Nanobody substitutions at the surface of a Treponema head decoration protein

The surface covered by this nanobody, on a head decoration protein from Treponema, consisted of an aromatic patch on the target's strands, bordered by a polar loop and a short helix. All structures and binding effects described here were computational predictions, and none was measured experimentally.

Target sequence: MILGNLGKVKVSETAVVVGENFFTETMPLKDGMKNLFAGTILKMGAGEKLEHLEGTGSEDPIAVLNENIEGESKDTSAVVIVFGRVKREALTFKDGTAVTNAQVEALRKNGIYATKGEK

Starting nanobody: QVQLVESGGGLVQAGGSLRLSCAASGFTDGIVGYWWYRQAPGKEREWVAAIRTVNGRTWYADSVKGRFTISRDNAKNTVYLQMNSLKPEDTAVYYCNVDVYLGDDRFEKYWGQGTQVTVSA

The predicted pose of the binder on its target:
Amino acid sequence: MILGNLGKVKVSETAVVVGENFFTETMPLKDGMKNLFAGTILKMGAGEKLEHLEGTGSEDPIAVLNENIEGESKDTSAVVIVFGRVKREALTFKDGTAVTNAQVEALRKNGIYATKGEK
Amino acid sequence: QVQLVESGGGLVQAGGSLRLSCAASGFTDGIVGYWWYRQAPGKEREWVAAIRTVNGRTWYADSVKGRFTISRDNAKNTVYLQMNSLKPEDTAVYYCNVDVYLGDDRFEKYWGQGTQVTVSA
Repeated sequence: MILGNLGKVKVSETAVVVGENFFTETMPLKDGMKNLFAGTILKMGAGEKLEHLEGTGSEDPIAVLNENIEGESKDTSAVVIVFGRVKREALTFKDGTAVTNAQVEALRKNGIYATKGEK
Repeated sequence: QVQLVESGGGLVQAGGSLRLSCAASGFTDGIVGYWWYRQAPGKEREWVAAIRTVNGRTWYADSVKGRFTISRDNAKNTVYLQMNSLKPEDTAVYYCNVDVYLGDDRFEKYWGQGTQVTVSA
């Protein structure tokens, strides 16, 4: 499986991303988070570390996790999608809960376009 | 629904500069970003630079960082690729590419016809 374009990794398709026009970054995660799967949506938290959305409609997700993080995060950075098209059905927030329409709209305002697709 | 016209290509000596343009027309409101790709004879197409419509963030391939700059004129629905310090290995057909979000889970991709850049030694 080829991952990413030259921003980080070149990909044509992954578990989360659709197509080849996307970019990733490696960004630090808040310590103490569990249930970090590919497709987890993340917001900017204190100290410029990414953290879970808690499920309120006012939160501002800016990234989508593009790898699984085993166990609890500690002194960890992860590859996240920051721009592009992603599979809506792969997206979750805190504790693996499926994303809401409000969260999809918030992602779109940040350049991440979650769409449903059979392919 | 979207038409893309690249221009600004030509023949230039190594060390020289060119500015490419990509003018978009049609349904441009849904354009999420502009990508420049290039393809040299006998090689696969490769990505060069991108600009995101949201906040204008840019990305560059390692081979062009510091030499190429992508920018956007929102008023004209036009993006530019300023290419400085050109090298013979930059010789290629340069293509403008857009992804368009149409709503209702619809995404479409459009390509221009390309513009030739030739860099002589």

Numbering runs sequentially along each chain, without an antibody numbering scheme. In the starting model, the binder's W35 and W59 lay against target F23 and F83, while its Y37, N97 and D99 hydrogen-bonded to target N21. Of the binder's three variable loops (CDR1 to CDR3), the third also covered target R85, R108, Y113 and T115. Every substitution was in the binder, and each mutant was compared with the baseline, the best design up to that point.

1. W35→F, in CDR1, was predicted to be advantageous. Tryptophan had rested against target N21, F23 and F83 and hydrogen-bonded to N21; phenylalanine kept the packing but could not make the bond. The smaller ring may have fitted this largely aromatic site more comfortably. This mutant became the baseline.

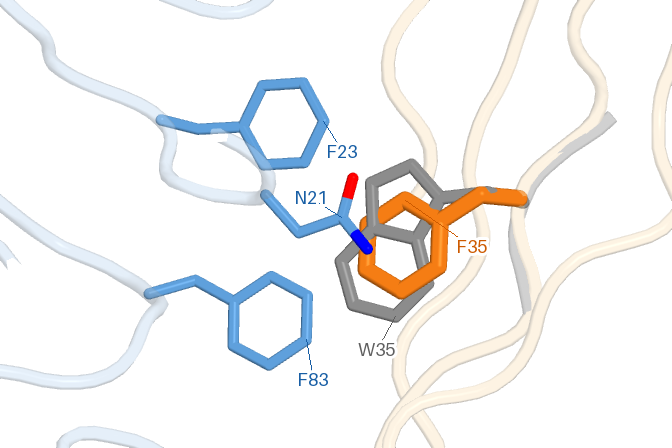
W35→F beside target N21, F23 and F83, with the old side chain gray, the new one orange and target residues blue. These views use one predicted model apiece and draw its polar contacts as dashes; the text counts only contacts that most of the models share.

2. R57→G, in CDR2, was predicted to be damaging. Arginine had lain against target E25 and formed a salt bridge with it, whereas glycine made no lasting contact. Losing the long, positive side chain probably explained the cost, and R57 stayed.

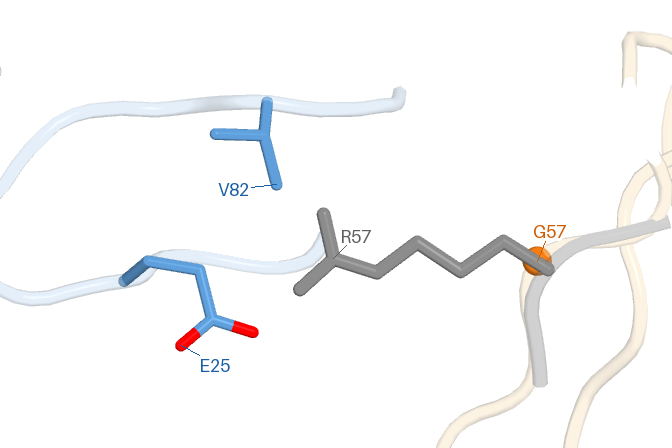
R57→G with target E25 and V82.

3. Combining F35→Y in CDR1 with R57→P in CDR2 was also predicted to be damaging. Tyrosine still met target N21, F23 and F83, but proline lost the salt bridge to target E25, and binder D99 no longer nestled against target N21. The previous mutant made position 57 the likelier cause, although tyrosine could not be cleared. Neither was kept.

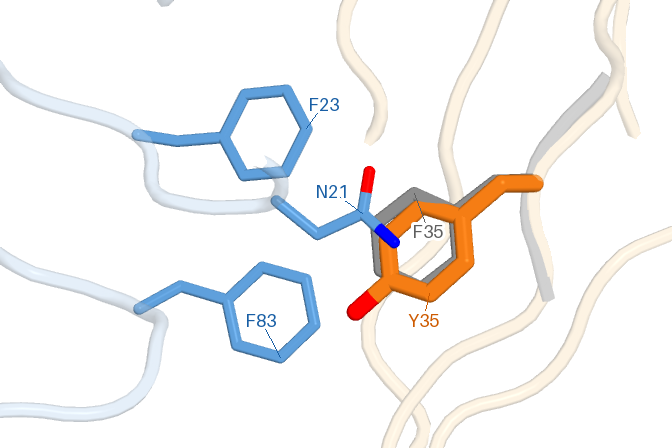
F35→Y with target N21, F23 and F83.

4. F35→Y with V54→L, in CDR2, was predicted to be tolerated, with no clear gain, so the baseline stood. Tyrosine preserved the ring's contacts, while leucine still touched target N110 but lost valine's contact with G111. Position 35 apparently had room for a hydroxyl, which strengthened the case against proline in mutant 3.

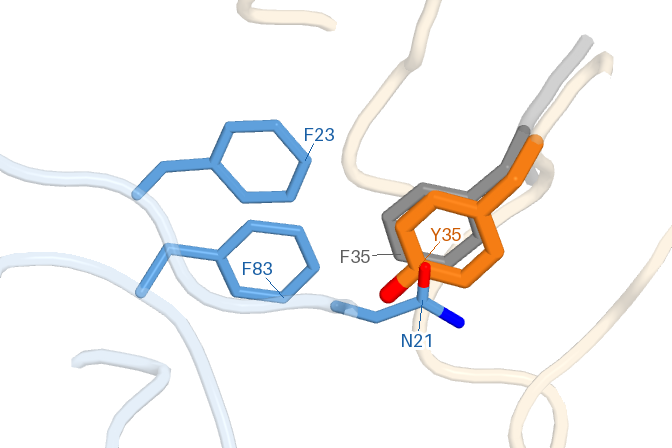
F35→Y among target N21, F23 and F83.

5. A50→L in CDR2 and N97→T in CDR3 were together predicted to be severely damaging, and were discarded. Alanine had touched target F23; leucine also reached F83, and the binder moved. Threonine lost asparagine's hydrogen bond to target N21, binder F35 and Y37 lost their hold on N21, and binder W59 left target F23. New contacts, including a hydrogen bond from binder D99 to target Y113, did not compensate. Crowding at 50, the lost amide at 97, or both may have been responsible.

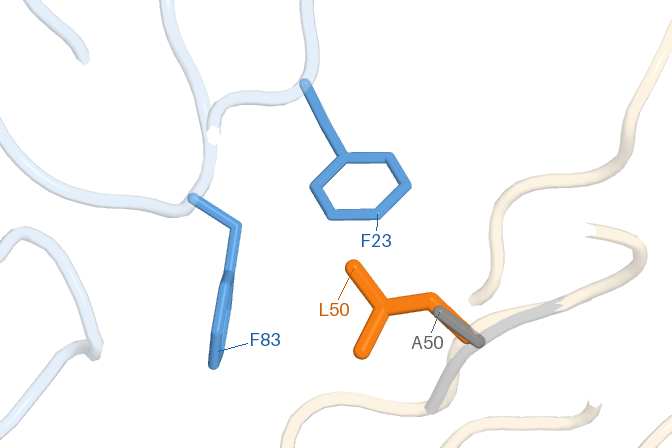
A50→L with target F23 and F83, the old binder overlaid on the new pose.

6. The pairing of V54→A in CDR2 with D99→N in CDR3 was predicted to be damaging. Alanine lost valine's contacts with target N110 and G111, while asparagine kept aspartate's packing and hydrogen bond at target N21. Binder R52 also traded its hydrogen bonds to the target backbone at V82 and N110 for one at K109. Either the looser CDR2 or the missing charge could have mattered, and the baseline was retained.

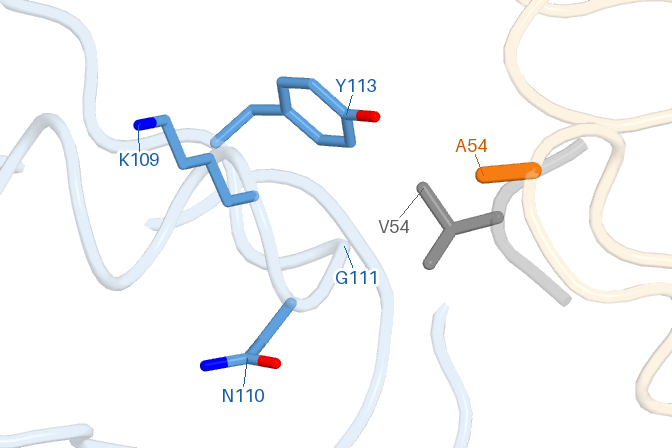
V54→A with target K109, N110, G111 and Y113.

7. For F35→L in CDR1 with D99→L in CDR3, the prediction was severely damaging, and the mutant was dropped. No reliable binding arrangement emerged, so the new contacts could not be read. Both original residues had met target N21, and leucine offered neither an aromatic face nor a hydrogen-bonding side chain, a plausible double loss.

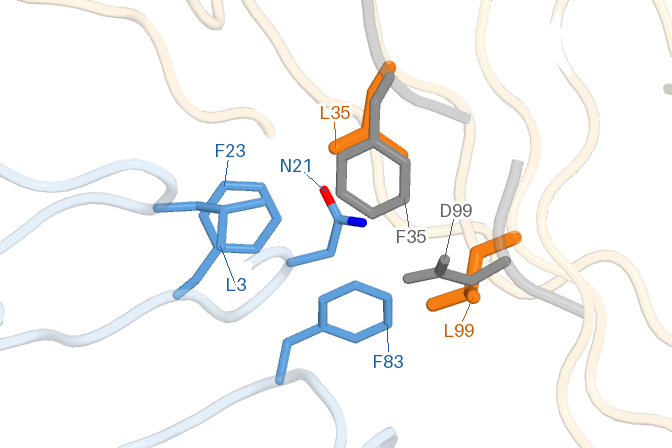
F35→L and D99→L with target L3, N21, F23 and F83.

8. G33→I in CDR1 plus F107→Y in CDR3 was predicted to be severely damaging and was set aside. Again the model could not place the binder with confidence. Glycine had just grazed target F83, and phenylalanine had lain against target R85 and Y113. A branched side chain may not have fitted where glycine sat, though this pair alone could not establish that.

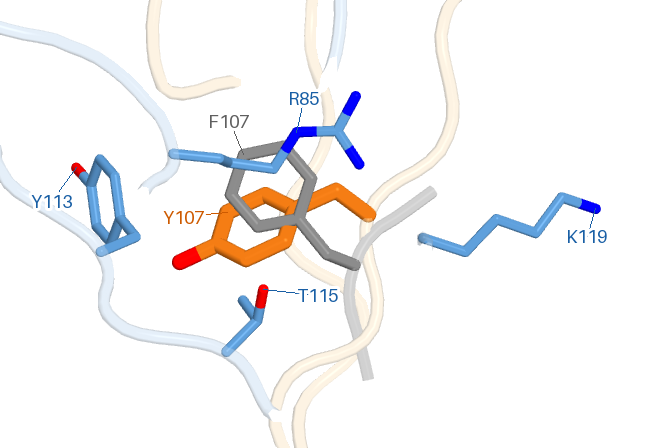
F107→Y with target R85, Y113, T115 and K119.

9. D104→S and R106→G, both in CDR3, were predicted to be advantageous and entered the baseline. Neither old residue had held a steady target contact; serine made none either, and glycine only brushed target T115. Binder V54 gained contact with target K109, while binder D105 no longer rested against target K116. These small changes did not explain the gain, which may have come from altered loop shape or flexibility.

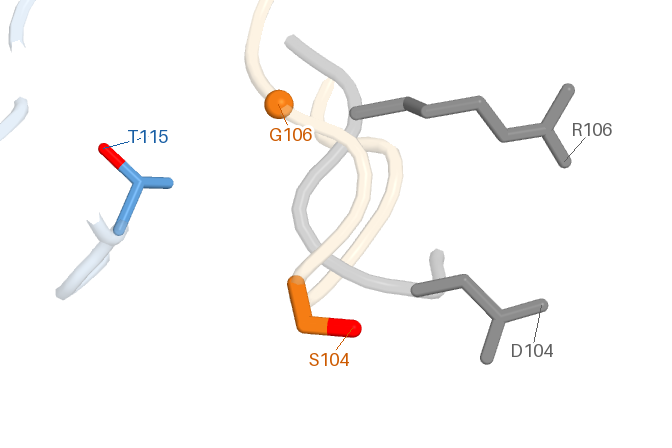
D104→S and R106→G near target T115.

10. Restoring tryptophan with F35→W, alongside K109→E in the binder's CDR3, was predicted to be damaging. Tryptophan added target F22 to the ring's contacts, and glutamate hydrogen-bonded to target N21, which lysine had only skimmed. Extra contacts thus did not guarantee a better design. The result agreed with mutant 1, although glutamate may have contributed, and neither was adopted.

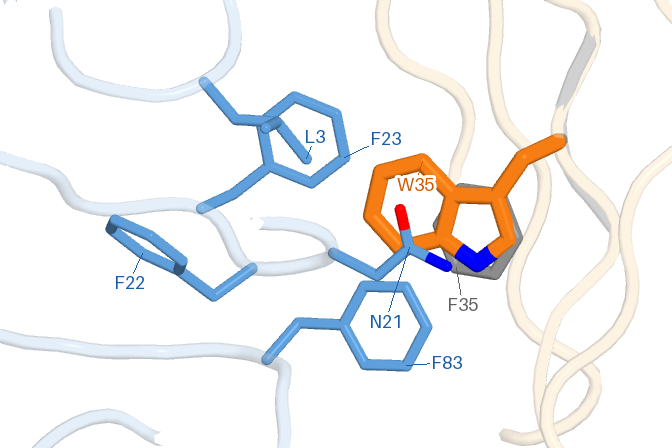
F35→W with target L3, N21, F22, F23 and F83, the old binder overlaid on the new pose.

11. R57→K in CDR2 with F107→Y in CDR3 was predicted to be tolerated, about level with the baseline, which remained in place. Lysine preserved the salt bridge to target E25, and tyrosine covered target R85, Y113 and T115 as phenylalanine had. Each retained the essential chemistry, a positive charge or a ring. This pointed toward isoleucine as the problem in mutant 8.

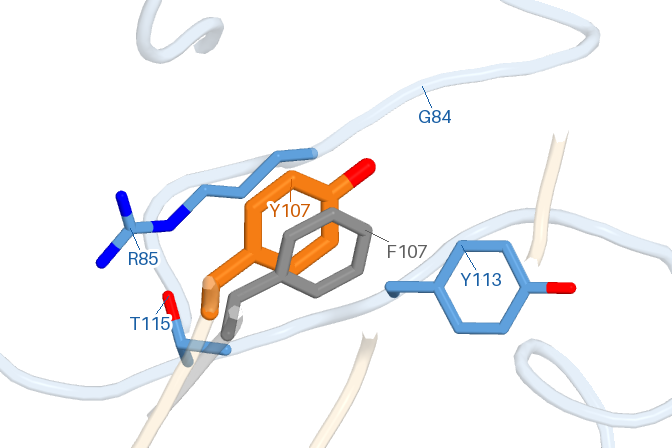
F107→Y with target G84, R85, Y113 and T115.

12. On its own, F35→L was predicted to be severely damaging. Leucine still touched target N21 but lost F23 and F83, and binder F107 came away from target T115. Being hydrophobic was evidently insufficient here: a flat ring seemed necessary to reach the target's phenylalanines. F35 was retained.

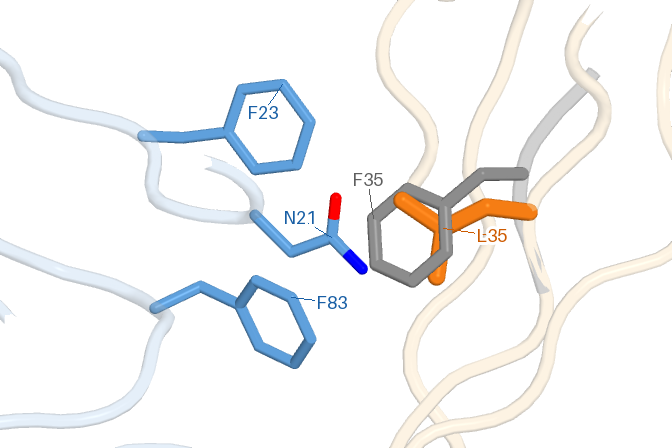
F35→L with target N21, F23 and F83.

13. G106→S, in CDR3, was predicted to be tolerated and left the baseline unchanged. Glycine's faint contact with target T115 disappeared, and serine made no steady replacement. That contact apparently mattered little, and glycine's particular flexibility did not seem essential.

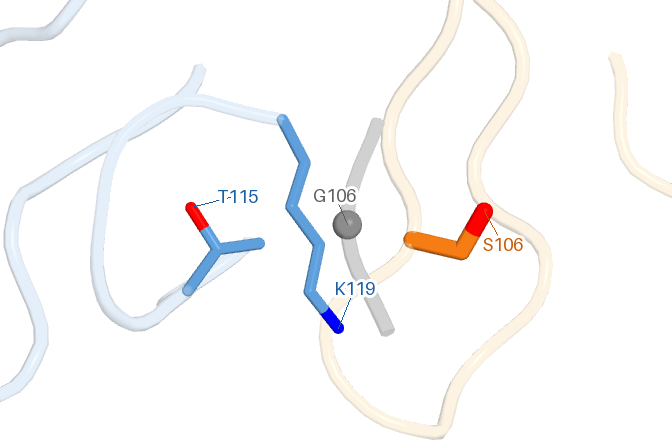
G106→S near target T115 and K119.

14. A mutant carrying W59→Q in CDR2 and G103→F in CDR3 was predicted to be damaging and went no further. Glutamine kept target F23 but lost F83, while phenylalanine made no lasting contact where glycine had grazed target T115. The binder settled differently: its F107 gained a backbone hydrogen bond with target K119, but its R52 released target V82 and N110, and its V54 left target K109. Reduced aromatic cover was a plausible cause, as was a distorted CDR3.

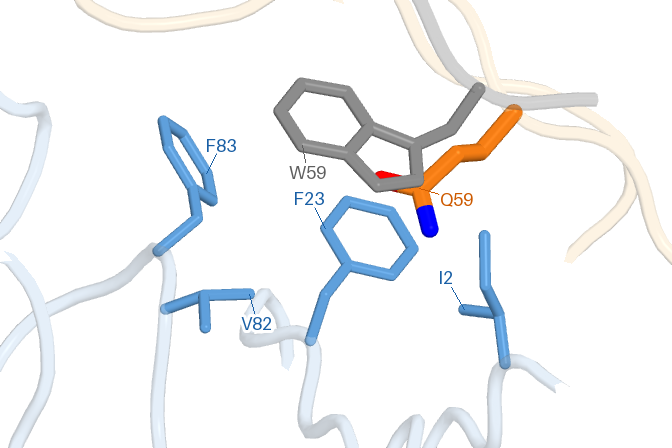
W59→Q with target I2, F23, V82 and F83.

15. Together, A50→F in CDR2 and F107→W in CDR3 were predicted to be severely damaging, and were rejected. Like leucine earlier, phenylalanine at 50 reached target F83 as well as F23, and the binder was displaced. Tryptophan kept target R85 and Y113 but lost T115. Binder W59 also left target F83, and binder N97 lost its hydrogen bond to target N21. The resemblance to mutant 5 suggested crowding at 50, though neither mutant isolated it.

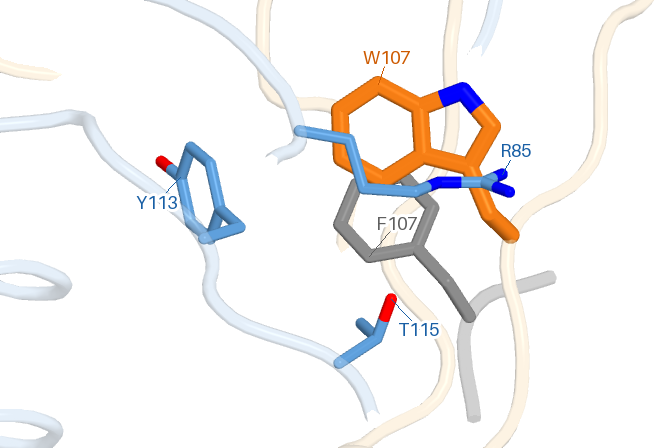
F107→W with target R85, Y113 and T115.

16. T53→I in CDR2 with D99→N in CDR3 was predicted to be damaging, so the baseline held. Position 53 had no steady target contact before or after. Asparagine still hydrogen-bonded to target N21 but no longer lay snugly against it. Both mutants containing D99→N had now fared worse, hinting that aspartate was preferred, although isoleucine could have disturbed CDR2 indirectly.

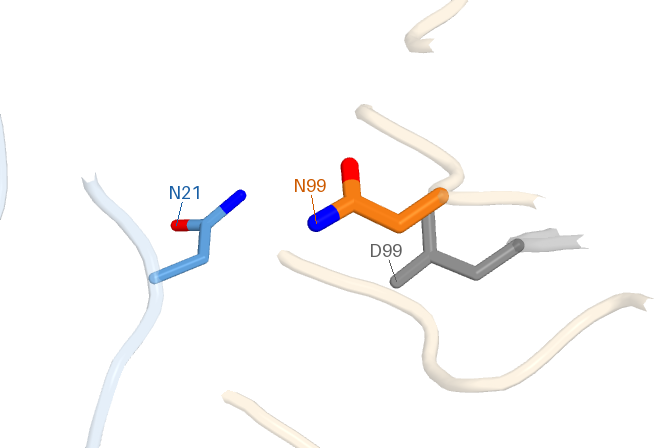
D99→N with target N21.

17. G33→M in CDR1 and Y101→W in CDR3 were jointly predicted to be severely damaging, and neither was kept. The model gave no trustworthy placement. Tyrosine had covered target R108, Y113 and T115, and a larger ring might have disrupted that fit. However, this repeated the result of enlarging G33 in mutant 8, suggesting little room beside target F83.

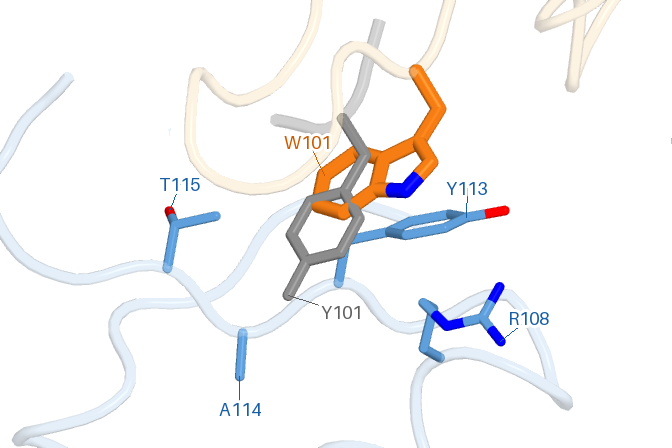
Y101→W with target R108, Y113, A114 and T115.

18. R52→E in CDR2 with K109→S in the binder's CDR3 was predicted to be advantageous, giving a new baseline. Glutamate stayed against target F83 but lost arginine's hydrogen bonds to the target backbone at V82 and N110. Binder R57 took these over, giving up its salt bridge to target E25, and binder V54 left target N110 and G111. Serine lost lysine's marginal contact with target N21. Replacing R52 may have relieved repulsion between neighboring arginines and freed R57 to reach the backbone, but neither substitution was tested alone.

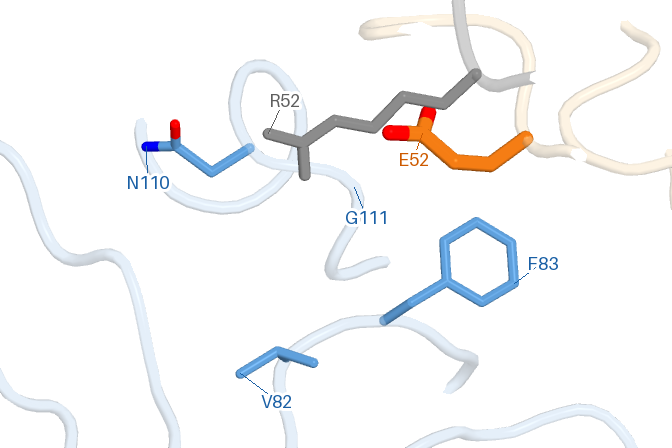
R52→E with target V82, F83, N110 and G111.

19. A50→P in CDR2 with F107→L in CDR3 was predicted to be damaging and was not retained. Proline still touched target F23, but binder F35 lost contact with it. Leucine kept only target R85, losing Y113 and T115. The missing ring probably left that surface poorly covered, and proline may also have strained the binder's backbone.

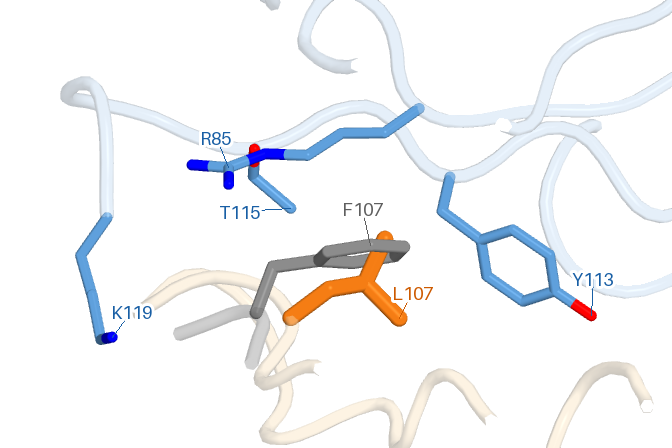
F107→L with target R85, Y113, T115 and K119.

The best design overall was mutant 18, carrying W35→F, R52→E, D104→S, R106→G and K109→S. It was predicted to be a large improvement on the start, with a confidently modelled interface that included a backbone hydrogen bond between binder S104 and target K116.

Final nanobody: QVQLVESGGGLVQAGGSLRLSCAASGFTDGIVGYFWYRQAPGKEREWVAAIETVNGRTWYADSVKGRFTISRDNAKNTVYLQMNSLKPEDTAVYYCNVDVYLGSDGFESYWGQGTQVTVSA

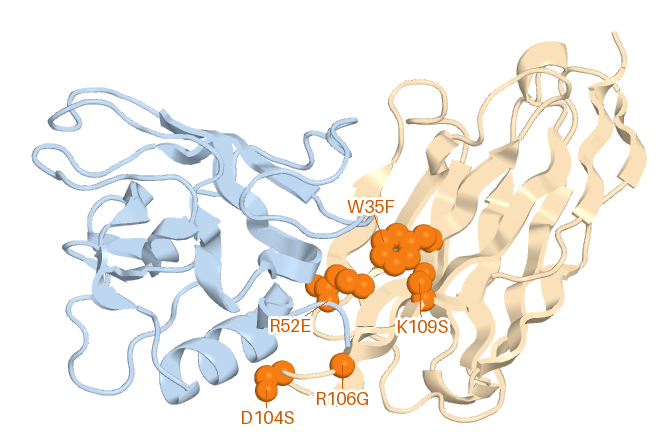
The final complex, with the target pale blue, the binder pale orange and side chains that differ from the start as orange spheres.

The predictions favored aromatic cover for target F23 and F83, with phenylalanine at binder position 35 (tyrosine appeared tolerated) and tryptophan at 59. Target N21 was best served by the polar side chains of binder Y37, N97 and D99, while binder R45 paired with target E20. Binder Y101 and a phenylalanine or tyrosine at 107 suited the surface around target Y113 and T115. A long, positive residue was favored at 57, where arginine ultimately hydrogen-bonded to the target backbone at V82 and N110, with glutamate nearby at binder position 52. Small residues suited binder positions 104 and 106.

The clearest things to avoid, according to the predictions, were leucine at binder position 35 and glycine at 57. Paired substitutions also argued, less directly, against bulk at 33 or 50, removal of the ring at 59 or 107, and replacement of the polar residues facing target N21.